# Antibody mutations against a MaoC/PaaZ domain protein

The target is a MaoC/PaaZ C-terminal domain-containing protein from Bacillaceae, and the sequence used here may be just one domain of it.

Target sequence: MSPTSMISHRLIFSKQDIRDYAEVSGDFNPIHLSEKDAKRMGFKACLVHGMLVMGRIGAVCRAQLGIEAFIKDYDIRFQAPVYVESPYELELEMEGHELSFHLYSKAGSSVIKGKTKINTSRMEDHHEW

Starting antibody Fv: VH: EVQLVESGGGLVQPGGSLRLSCAASGFEDDVLGMSWVRQAPGKGLEWVATIDLDEGYIYYLDSVKGRFTISRDSSKNTLYLQMNSLRAEDTAVYYCAPPADGRFPYWGQGTLVTVSS VL: DIQMTQSPSSLSASVGDRVTITCKASQNIYDPLAWYQQKPGKAPKTLIYLSDILDTGVPSRFSGSGSGTDFTLTISSLQPEDFATYFCLQVYSFPPTFGQGTKVEIK

Co-folded model of the target and the binder:
């Protein structure tokens, strides 16, 4: 398998990203789209949809590491909310067949911790449709 | 070091009034809002009111709207709940609690309001 | 207003048991739901928020799951300090509303 590698990648979710995702997913909860509604429950800003964050991490993995997304089995834990228009740092580390990813806030606090396995059986699974 | 201290509870007859106070200290970040949440004896929790400390928007539970008034004295970092036209169903322990990230991470000890003849 | 219905209303379990408590929302709330623990004479304590984020200092034996209308709090191995009343809070829509609570008693 590939040798260990580590990559750092900056992530920001724009207001347009959130509007586009709301349209596709049908999740128009005001905590994602209205700062007034988010702030009255103590959110600092609008929140990014959790599934959009996961999708973006998958896209970065594919683009940065040349890894085909195979993606039934993310082991992922959110440790804090992800805010719209805030900068985050995604760290990726590959060790053999395992990809680890860790999202940090601008202040360095852990926001997401996760792992997934790199799996060539994805190609075989595709023909079983 | 976060401290929230409620006071001003007591026994009052129906139709009476009370003013609750909440003294807040020890927050390291700016507090975005303050809420009152109540719990009737042996019952569940009920949100009562919230004030947004940035733009000053105020939200009330429908059953208290027009009877309760939330306000703040920023010079003393104190939150108030003026309760008028009190009813038996207002009997509860009243907590002040700032909302943060979709929950209430800090609560005071509560102050008991009893509305009874 | 959104009503939150918890089940069961009470349960008895032994130390080491896996305990599951559910909340059902009267409409789709997607995911902004919190779980609280309350012991007699004390203010509530947050365990979980946004359905599955563990609040600071909460033991990892607590976990939350679910979305839409059905939400679950799980205690993977019940400890003596876990007997308390548990309740959920939805913050999808104003007014925020709490479930009626689930009392967990240790045999």
């Amino acid at each position: 398998m590939s040798p260990t590698s580590m990559i750092s990648h900056r992530l920001i979710f724009s207001k347009q990203d959130i509007r586009d995702y709301a349209e596709v997913s049908g999740d128009f909860n005001p905590i994602h789209l209205s700062e007034k509604d988010a702030k009255r429950m103590g959110f600092k800003a609008c929140l990014v949809h959790g599934m959009l964050v996961m999708g973006r991490i998958g896209a970065v993995c594919r683009a940065q590491l040349g890894i085909e997304a195979f993606i039934k089995d993310y082991d992922i834990r959110f440790q804090a909310p992800v805010y719209v228009e805030s900068p985050y740092e995604l760290e990726l580390e590959m060790e053999g067949h395992e990809l680890s990813f860790h999202l940090y806030s601008k202040a360095g606090s852990s926001v997401i911790k996760g792992k997934t396995k790199i799996n060539t059986s994805r190609m075989e699974d595709h023909h079983e449709w | 070091e976060v401290q929230l201290v409620e006071s001003g509870g007591g026994l009052v007859q129906p139709g009476g009034s009370l003013r609750l106070s909440c003294a807040a200290s020890g927050f390291e970040d700016d507090v975005l809002g303050m809420s009152w949440v109540r719990q009737a004896p042996g019952k569940g929790l009920e949100w009562v009111a919230t004030i947004d400390l940035d733009e000053g928007y105020i939200y009330y539970l429908d059953s208290v709207k027009g009877r309760f008034t939330i306000s703040r004295d920023s010079s003393k970092n104190t939150l108030y709940l003026q309760m008028n036209s009190l009813r038996a169903e207002d009997t509860a322990v009243y907590y002040c609690a700032p909302p943060a990230d979709g929950r209430f991470p800090y609560w005071g000890q509560g102050t008991l309001v009893t509305v009874s003849s | 207003d959104i009503q939150m219905t918890q089940s069961p209303s009470s349960l008895s379990a032994s130390v080491g048991d896996r305990v599951t408590i559910t909340c059902k929302a009267s409409q789709n709330i997607y995911d902004p739901l919190a779980w609280y623990q309350q012991k007699p004479g004390k203010a509530p304590k947050t365990l979980i928020y946004l359905s599955d984020i563990l609040d600071t200092g909460v033991p990892s034996r607590f976990s939350g799951s679910g979305s839409g209308t059905d939400f679950t709090l799980t205690i993977s191995s019940l400890q003596p300090e876990d007997f308390a009343t548990y309740f959920c809070l939805q913050v999808y829509s104003f007014p925020p509303t709490f479930g009626q609570g689930t009392k967990v008693e240790i045999k």

The site takes in the target's N29 to I31, a helical stretch at K39 to M41, the loop through G42 and F43, and a strand and loop running from F78 to Y83. Numbering is sequential along each chain and follows no antibody scheme. Antibody residues are marked VH or VL, and all others belong to the target.

Every structure and effect here is computed, not measured, with the effects resting on how a structure prediction model rates the interface. Each round mutates the parent sequence, meaning the best design up to that point, and is compared with it.

## Round 1

Q: What does VL I53N do in CDR-L2?

A: It ranks worse, so the parent sequence stays. The isoleucine lies against the target's F78, Q79 and A80. Asparagine instead touches R77 and hydrogen bonds to the F78 backbone, while CDR-H3 loses contacts with M41 and F43. The new polar bond probably does not repay the lost nonpolar packing, even with nearby VL residues picking up A80 and F43.

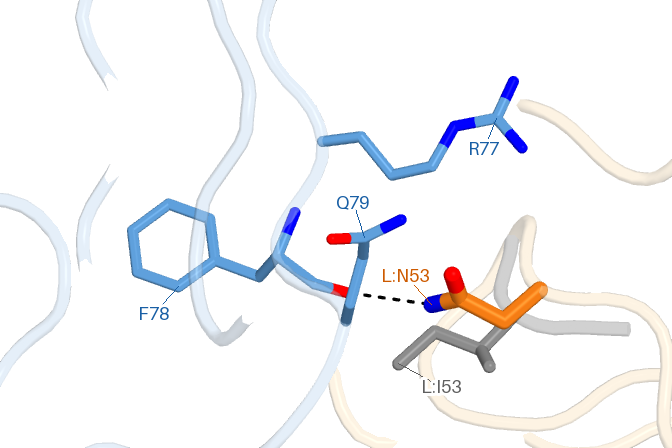
VL I53N near R77, F78 and Q79, with the old binder laid onto the new pose; close-ups show old side chains in gray, new ones in orange and target residues in blue. Dashes in these pictures mark polar contacts in a single prediction; the discussion ignores those that don't recur across predictions.

## Round 2

Q: How does VH R103I fare in CDR-H3?

A: The predicted effect is strongly negative, and arginine is retained. Both side chains only graze the target's M41, so the contacts do not explain the drop. The arginine may help shape its loop, or its charge may matter.

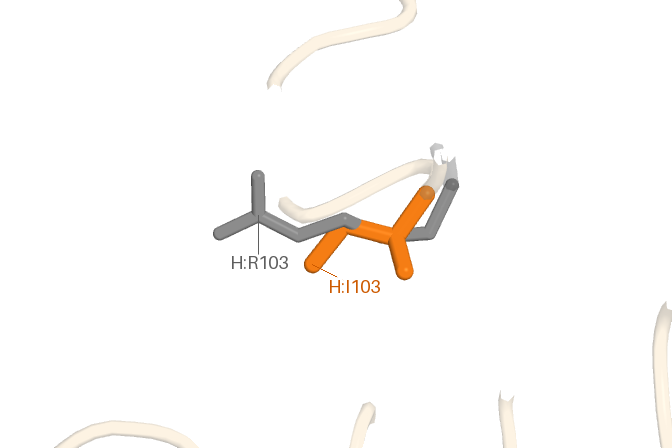
VH R103I, with no target residue near enough to draw.

## Round 3

Q: What comes of combining VH R103N, VL Y30F and VL F94D?

A: The variant is less likely to bind, by the model, and is set aside. VH N103 hardly reaches M41, like the arginine before it. VL F30 in CDR-L1 keeps the D27 contact and adds G26. In CDR-L3, VL D94 forms a salt bridge with R40 but gives up the phenylalanine's packing on R40 and M41. VH D101 also leaves P81. Losing that aromatic cover could be costly, though the three mutations cannot be judged separately.

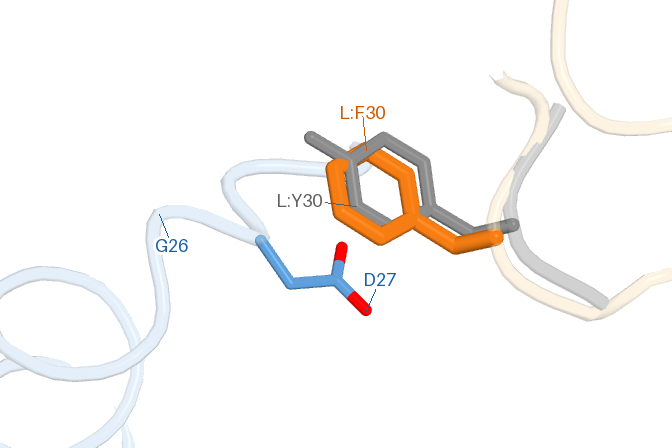
VL Y30F beside the target's G26 and D27.

## Round 4

Q: What happens with VH G102V in CDR-H3?

A: It ranks far worse, and glycine stays. The glycine makes a backbone-to-backbone hydrogen bond with M41, whereas the valine variant cannot be placed on the target with confidence. A branched side chain plausibly crowds this close approach or forbids a backbone shape that glycine adopts easily.

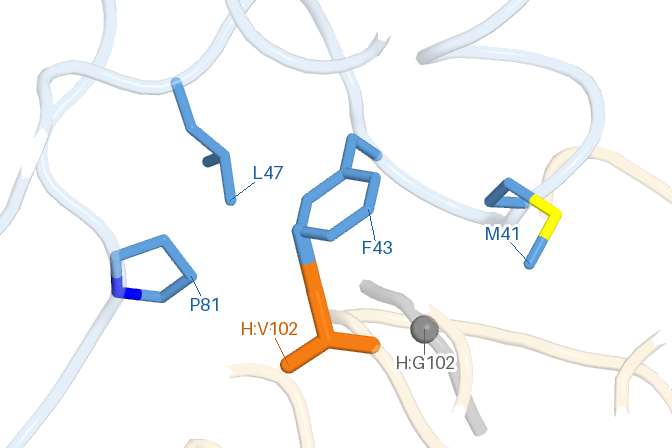
VH G102V with the target's M41, F43, L47 and P81.

## Round 5

Q: How does the model judge VH P99A, also in CDR-H3?

A: This design is predicted to bind worse and is not kept. Proline rests against M41, while alanine makes no consistent target contact. Elsewhere, VH L32 gains F43 and VH Y59 loses K36. The cause could be the missing contact or the removal of proline's restraint on the loop.

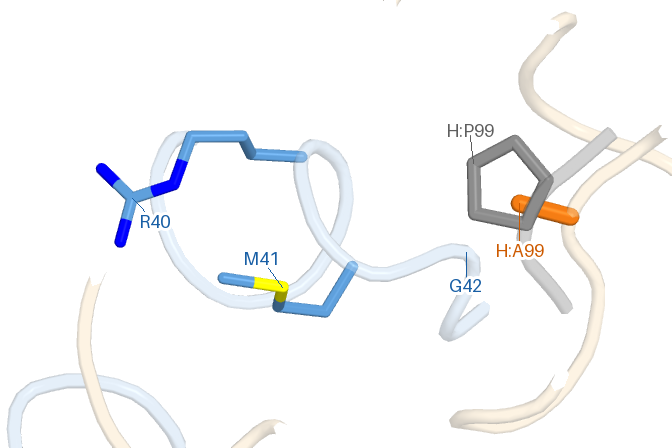
VH P99A near the target's R40, M41 and G42.

## Round 6

Q: What follows from VH Y59F, VL P32R and VL I53P together?

A: The variant is much less likely to bind, by the model, so the parent sequence stands. In the parent, VH Y59 in CDR-H2 meets K36 and R40, VL P32 in CDR-L1 meets I31, and VL I53 covers F78 to A80. The variant has no reliable pose. A large charged residue beside nonpolar I31 and a new proline in CDR-L2 are both plausible causes, but neither is tested alone.

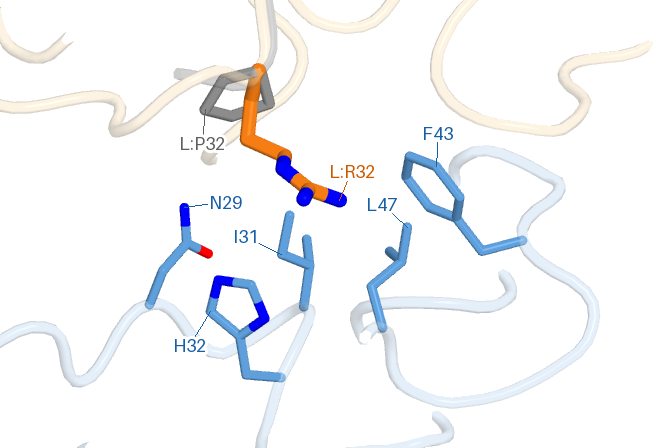
VL P32R, laid onto the earlier design's pose, with N29, I31, H32, F43 and L47.

## Round 7

Q: What is the effect of VH Y57E in CDR-H2?

A: It ranks about the same, and the parent sequence is unchanged. Tyrosine packs against K36, and glutamate forms a salt bridge with that lysine instead, while VH Y59 loses its own K36 contact. The charge pair may simply offset the lost packing, since exposed salt bridges compete with water and often add little.

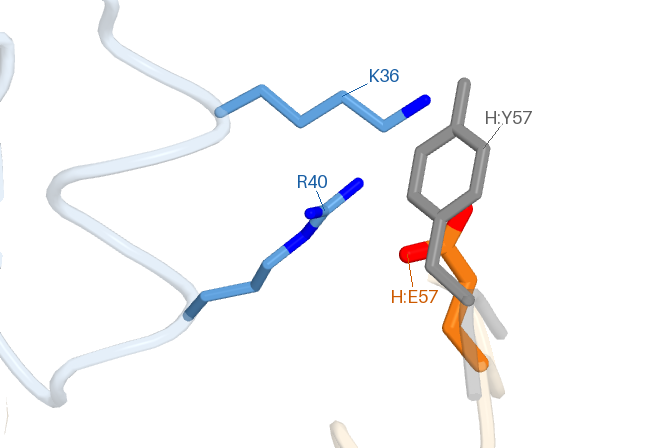
VH Y57E with the target's K36 and R40.

## Round 8

Q: What does VH P99T do in CDR-H3?

A: The predicted effect is negative, so proline remains. Threonine touches M41 just as proline does. Because the design slips both with that contact and, in the alanine variant, without it, proline's likely contribution is its ring, which holds the loop backbone in shape.

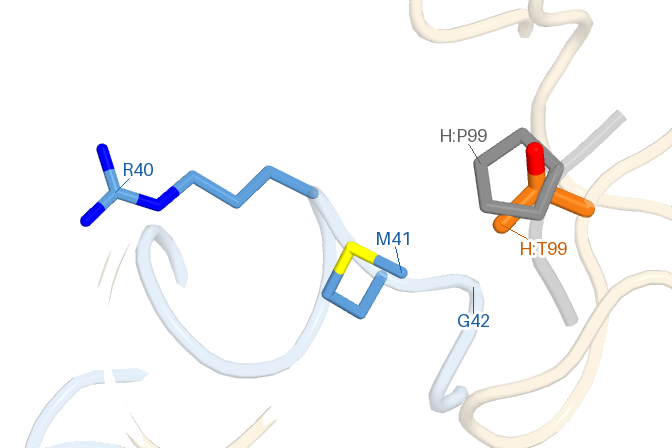
VH P99T near the target's R40, M41 and G42.

## Round 9

Q: How do VH D52Y, VL D31N and VL L54W fare together?

A: The variant is predicted to bind better and becomes the parent sequence. None of the three old residues has a steady target contact. Now VH Y52 in CDR-H2 packs against R40 and hydrogen bonds to the backbone of K39 and R40. VL N31 in CDR-L1 hydrogen bonds to N29. VL W54 in CDR-L2 lies against R77 and makes a backbone-to-backbone hydrogen bond with F78.

The pose shifts as well. VH Y57 and VH Y59 lose their contacts, while VH L32 gains F43, VL Y30 gains P30 and VL Y49 bonds to the Q79 backbone. Aromatic rings suit the long, flat-ended arginine side chains, which may contribute, but the gain belongs to the three mutations as a set.

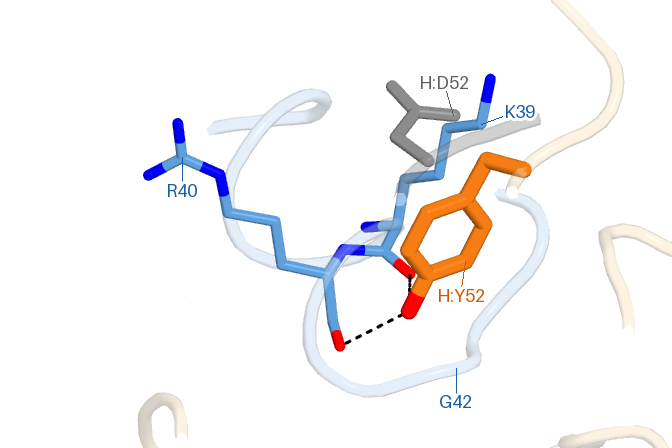
VH D52Y with the target's K39, R40 and G42.

## Round 10

Q: What happens with VH D101L in CDR-H3?

A: It ranks worse, and aspartate is kept. Leucine preserves the backbone hydrogen bond with G42 and the packing on F43 and P81, but it cannot hydrogen bond to Y83. That lost bond to the tyrosine is the likeliest explanation.

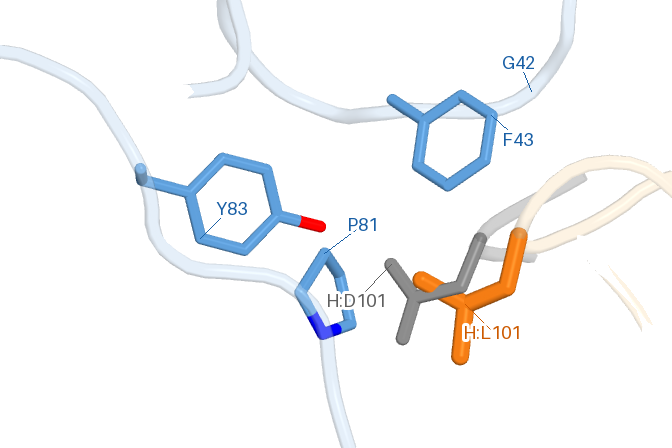
VH D101L among the target's G42, F43, P81 and Y83.

## Round 11

Q: What does VL D52N do in CDR-L2?

A: The design is more likely to bind, by the model, and the mutation is carried forward. Either residue only brushes F78, and VL Y49 loses its bond to the Q79 backbone, so the contacts do not account for the gain. Removing a negative charge at the interface rim may help.

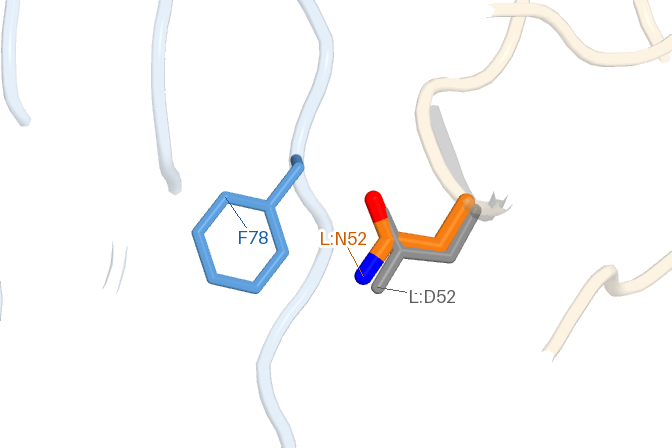
VL D52N near the target's F78.

## Round 12

Q: How does VH D101P fare in CDR-H3?

A: It is predicted to bind far worse and is dropped. Proline still touches G42 and F43, but it has neither a backbone NH nor a polar side chain, and the hydrogen bonds to G42 and Y83 both disappear. VH L32 also loses F43 and K44, although VH G102 and VL Y92 gain backbone bonds with M41 and R40. Leucine gives up only the Y83 bond and costs less, which suggests that both of the aspartate's bonds matter.

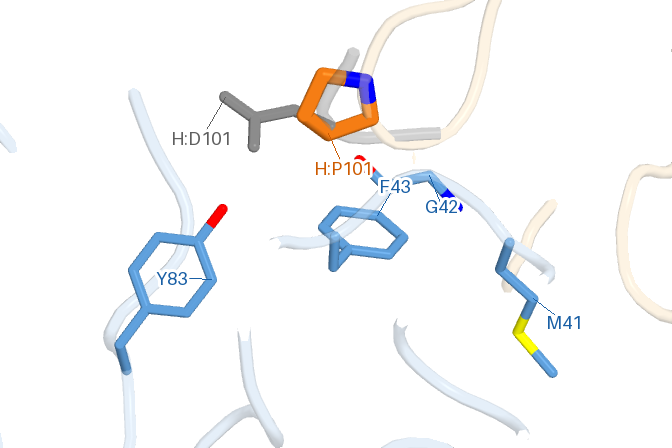
VH D101P with the target's M41, G42, F43 and Y83.

## Round 13

Q: What is the effect of VL P96W in CDR-L3?

A: The predicted effect is positive, and this variant becomes the parent sequence. By this stage the proline has no steady target contact, and tryptophan only just reaches R40 and M41. Meanwhile, VH Y52 gains a bond to the K39 backbone and VH D101 gains packing on P81. The benefit may be indirect, with the large ring settling the neighboring loops.

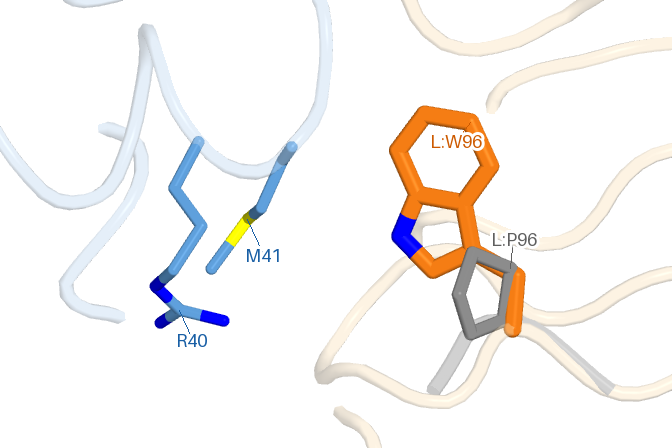
VL P96W near the target's R40 and M41.

## Round 14

Q: What comes of VL Y30L, VL N52S and VL Y92F together?

A: The combination ranks much worse, and none of it is kept. VL L30 touches N29 and P30 as the tyrosine does. VL S52 loses the faint contact with F78, and VL F92 in CDR-L3 holds M41 but loses P30. All three side chains are smaller, so a looser fit is possible, but these modest contact changes do not single out a cause.

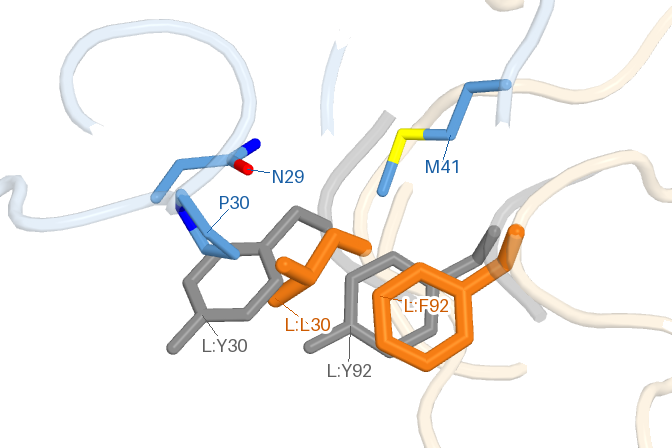
VL Y30L and VL Y92F with the target's N29, P30 and M41.

## Round 15

Q: How does the model judge VL L50P in CDR-L2?

A: The predicted effect is strongly negative, so leucine stays. It packs against the hydrophobic pair F43 and L47, whereas proline reaches only F43. The shorter side chain probably leaves this patch underfilled, and its ring may also distort the loop.

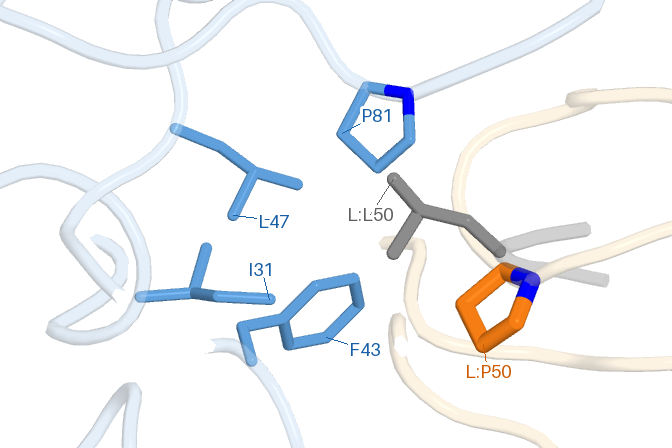
VL L50P among the target's I31, F43, L47 and P81.

## Round 16

Q: What does VL Y49M do in the framework next to CDR-L2?

A: The predicted effect is roughly neutral, and the parent sequence is retained. In the current parent, tyrosine hydrogen bonds to the Q79 backbone and packs on P81. Methionine merely skims Q79 and A80, and VH D101 loses F43. These contacts appear dispensable in this setting.

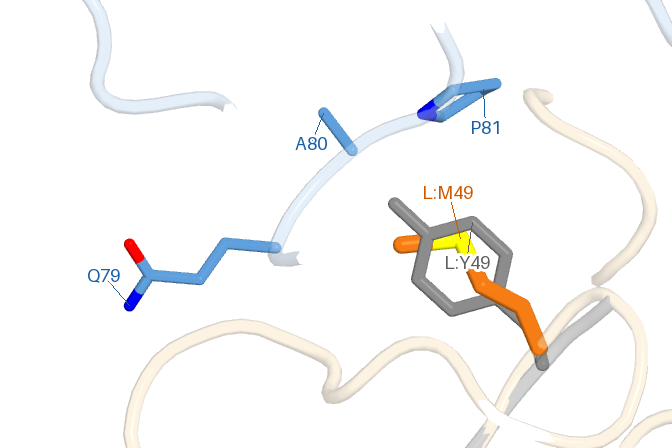
VL Y49M near the target's Q79, A80 and P81.

## The resulting design

The best design overall comes from round 13 and carries VH D52Y with VL D31N, D52N, L54W and P96W. It ranks far better than the starting antibody, and its interface is predicted with confidence.

Final sequence: VH: EVQLVESGGGLVQPGGSLRLSCAASGFEDDVLGMSWVRQAPGKGLEWVATIYLDEGYIYYLDSVKGRFTISRDSSKNTLYLQMNSLRAEDTAVYYCAPPADGRFPYWGQGTLVTVSS VL: DIQMTQSPSSLSASVGDRVTITCKASQNIYNPLAWYQQKPGKAPKTLIYLSNIWDTGVPSRFSGSGSGTDFTLTISSLQPEDFATYFCLQVYSFPWTFGQGTKVEIK

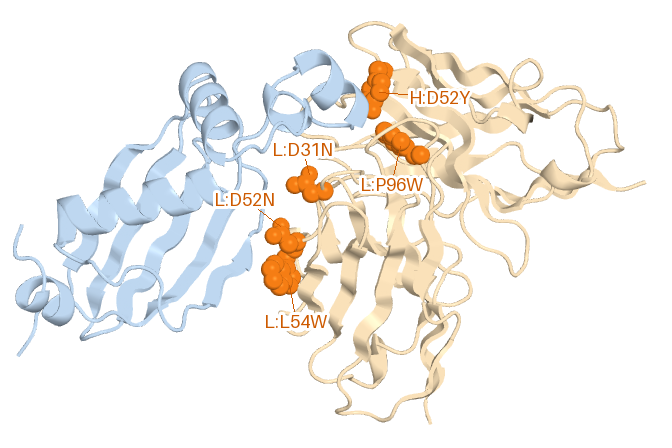
The whole final complex, with the target in pale blue, the binder in pale orange and side chains that differ from the start as orange spheres.

## What this target wants from a binder

The predictions favor a CDR-H3 that sits close against the target's M41 to F43. That calls for aspartate at VH 101, bonding to G42 and Y83, and glycine at VH 102. VH P99 and VH R103 are also worth keeping, perhaps for loop shape.

In CDR-L2, the predictions favor nonpolar side chains at VL 50, against F43 and L47, and at VL 53, along F78 to P81. The aromatic VH Y52 on R40, the aromatic VL W54 on R77 and the polar VL N31 at N29 are favored as a group. Neutral asparagine at VL 52 and bulky tryptophan at VL 96 each help despite little direct contact.

The changes to avoid are proline at VH 101 or VL 50, valine at VH 102, isoleucine at VH 103, and shrinking VL 30, 52 and 92 together. VH 57 and VL 49 each tolerate the one substitution tried, and neither design that trades aromatic packing for a salt bridge brings a predicted gain.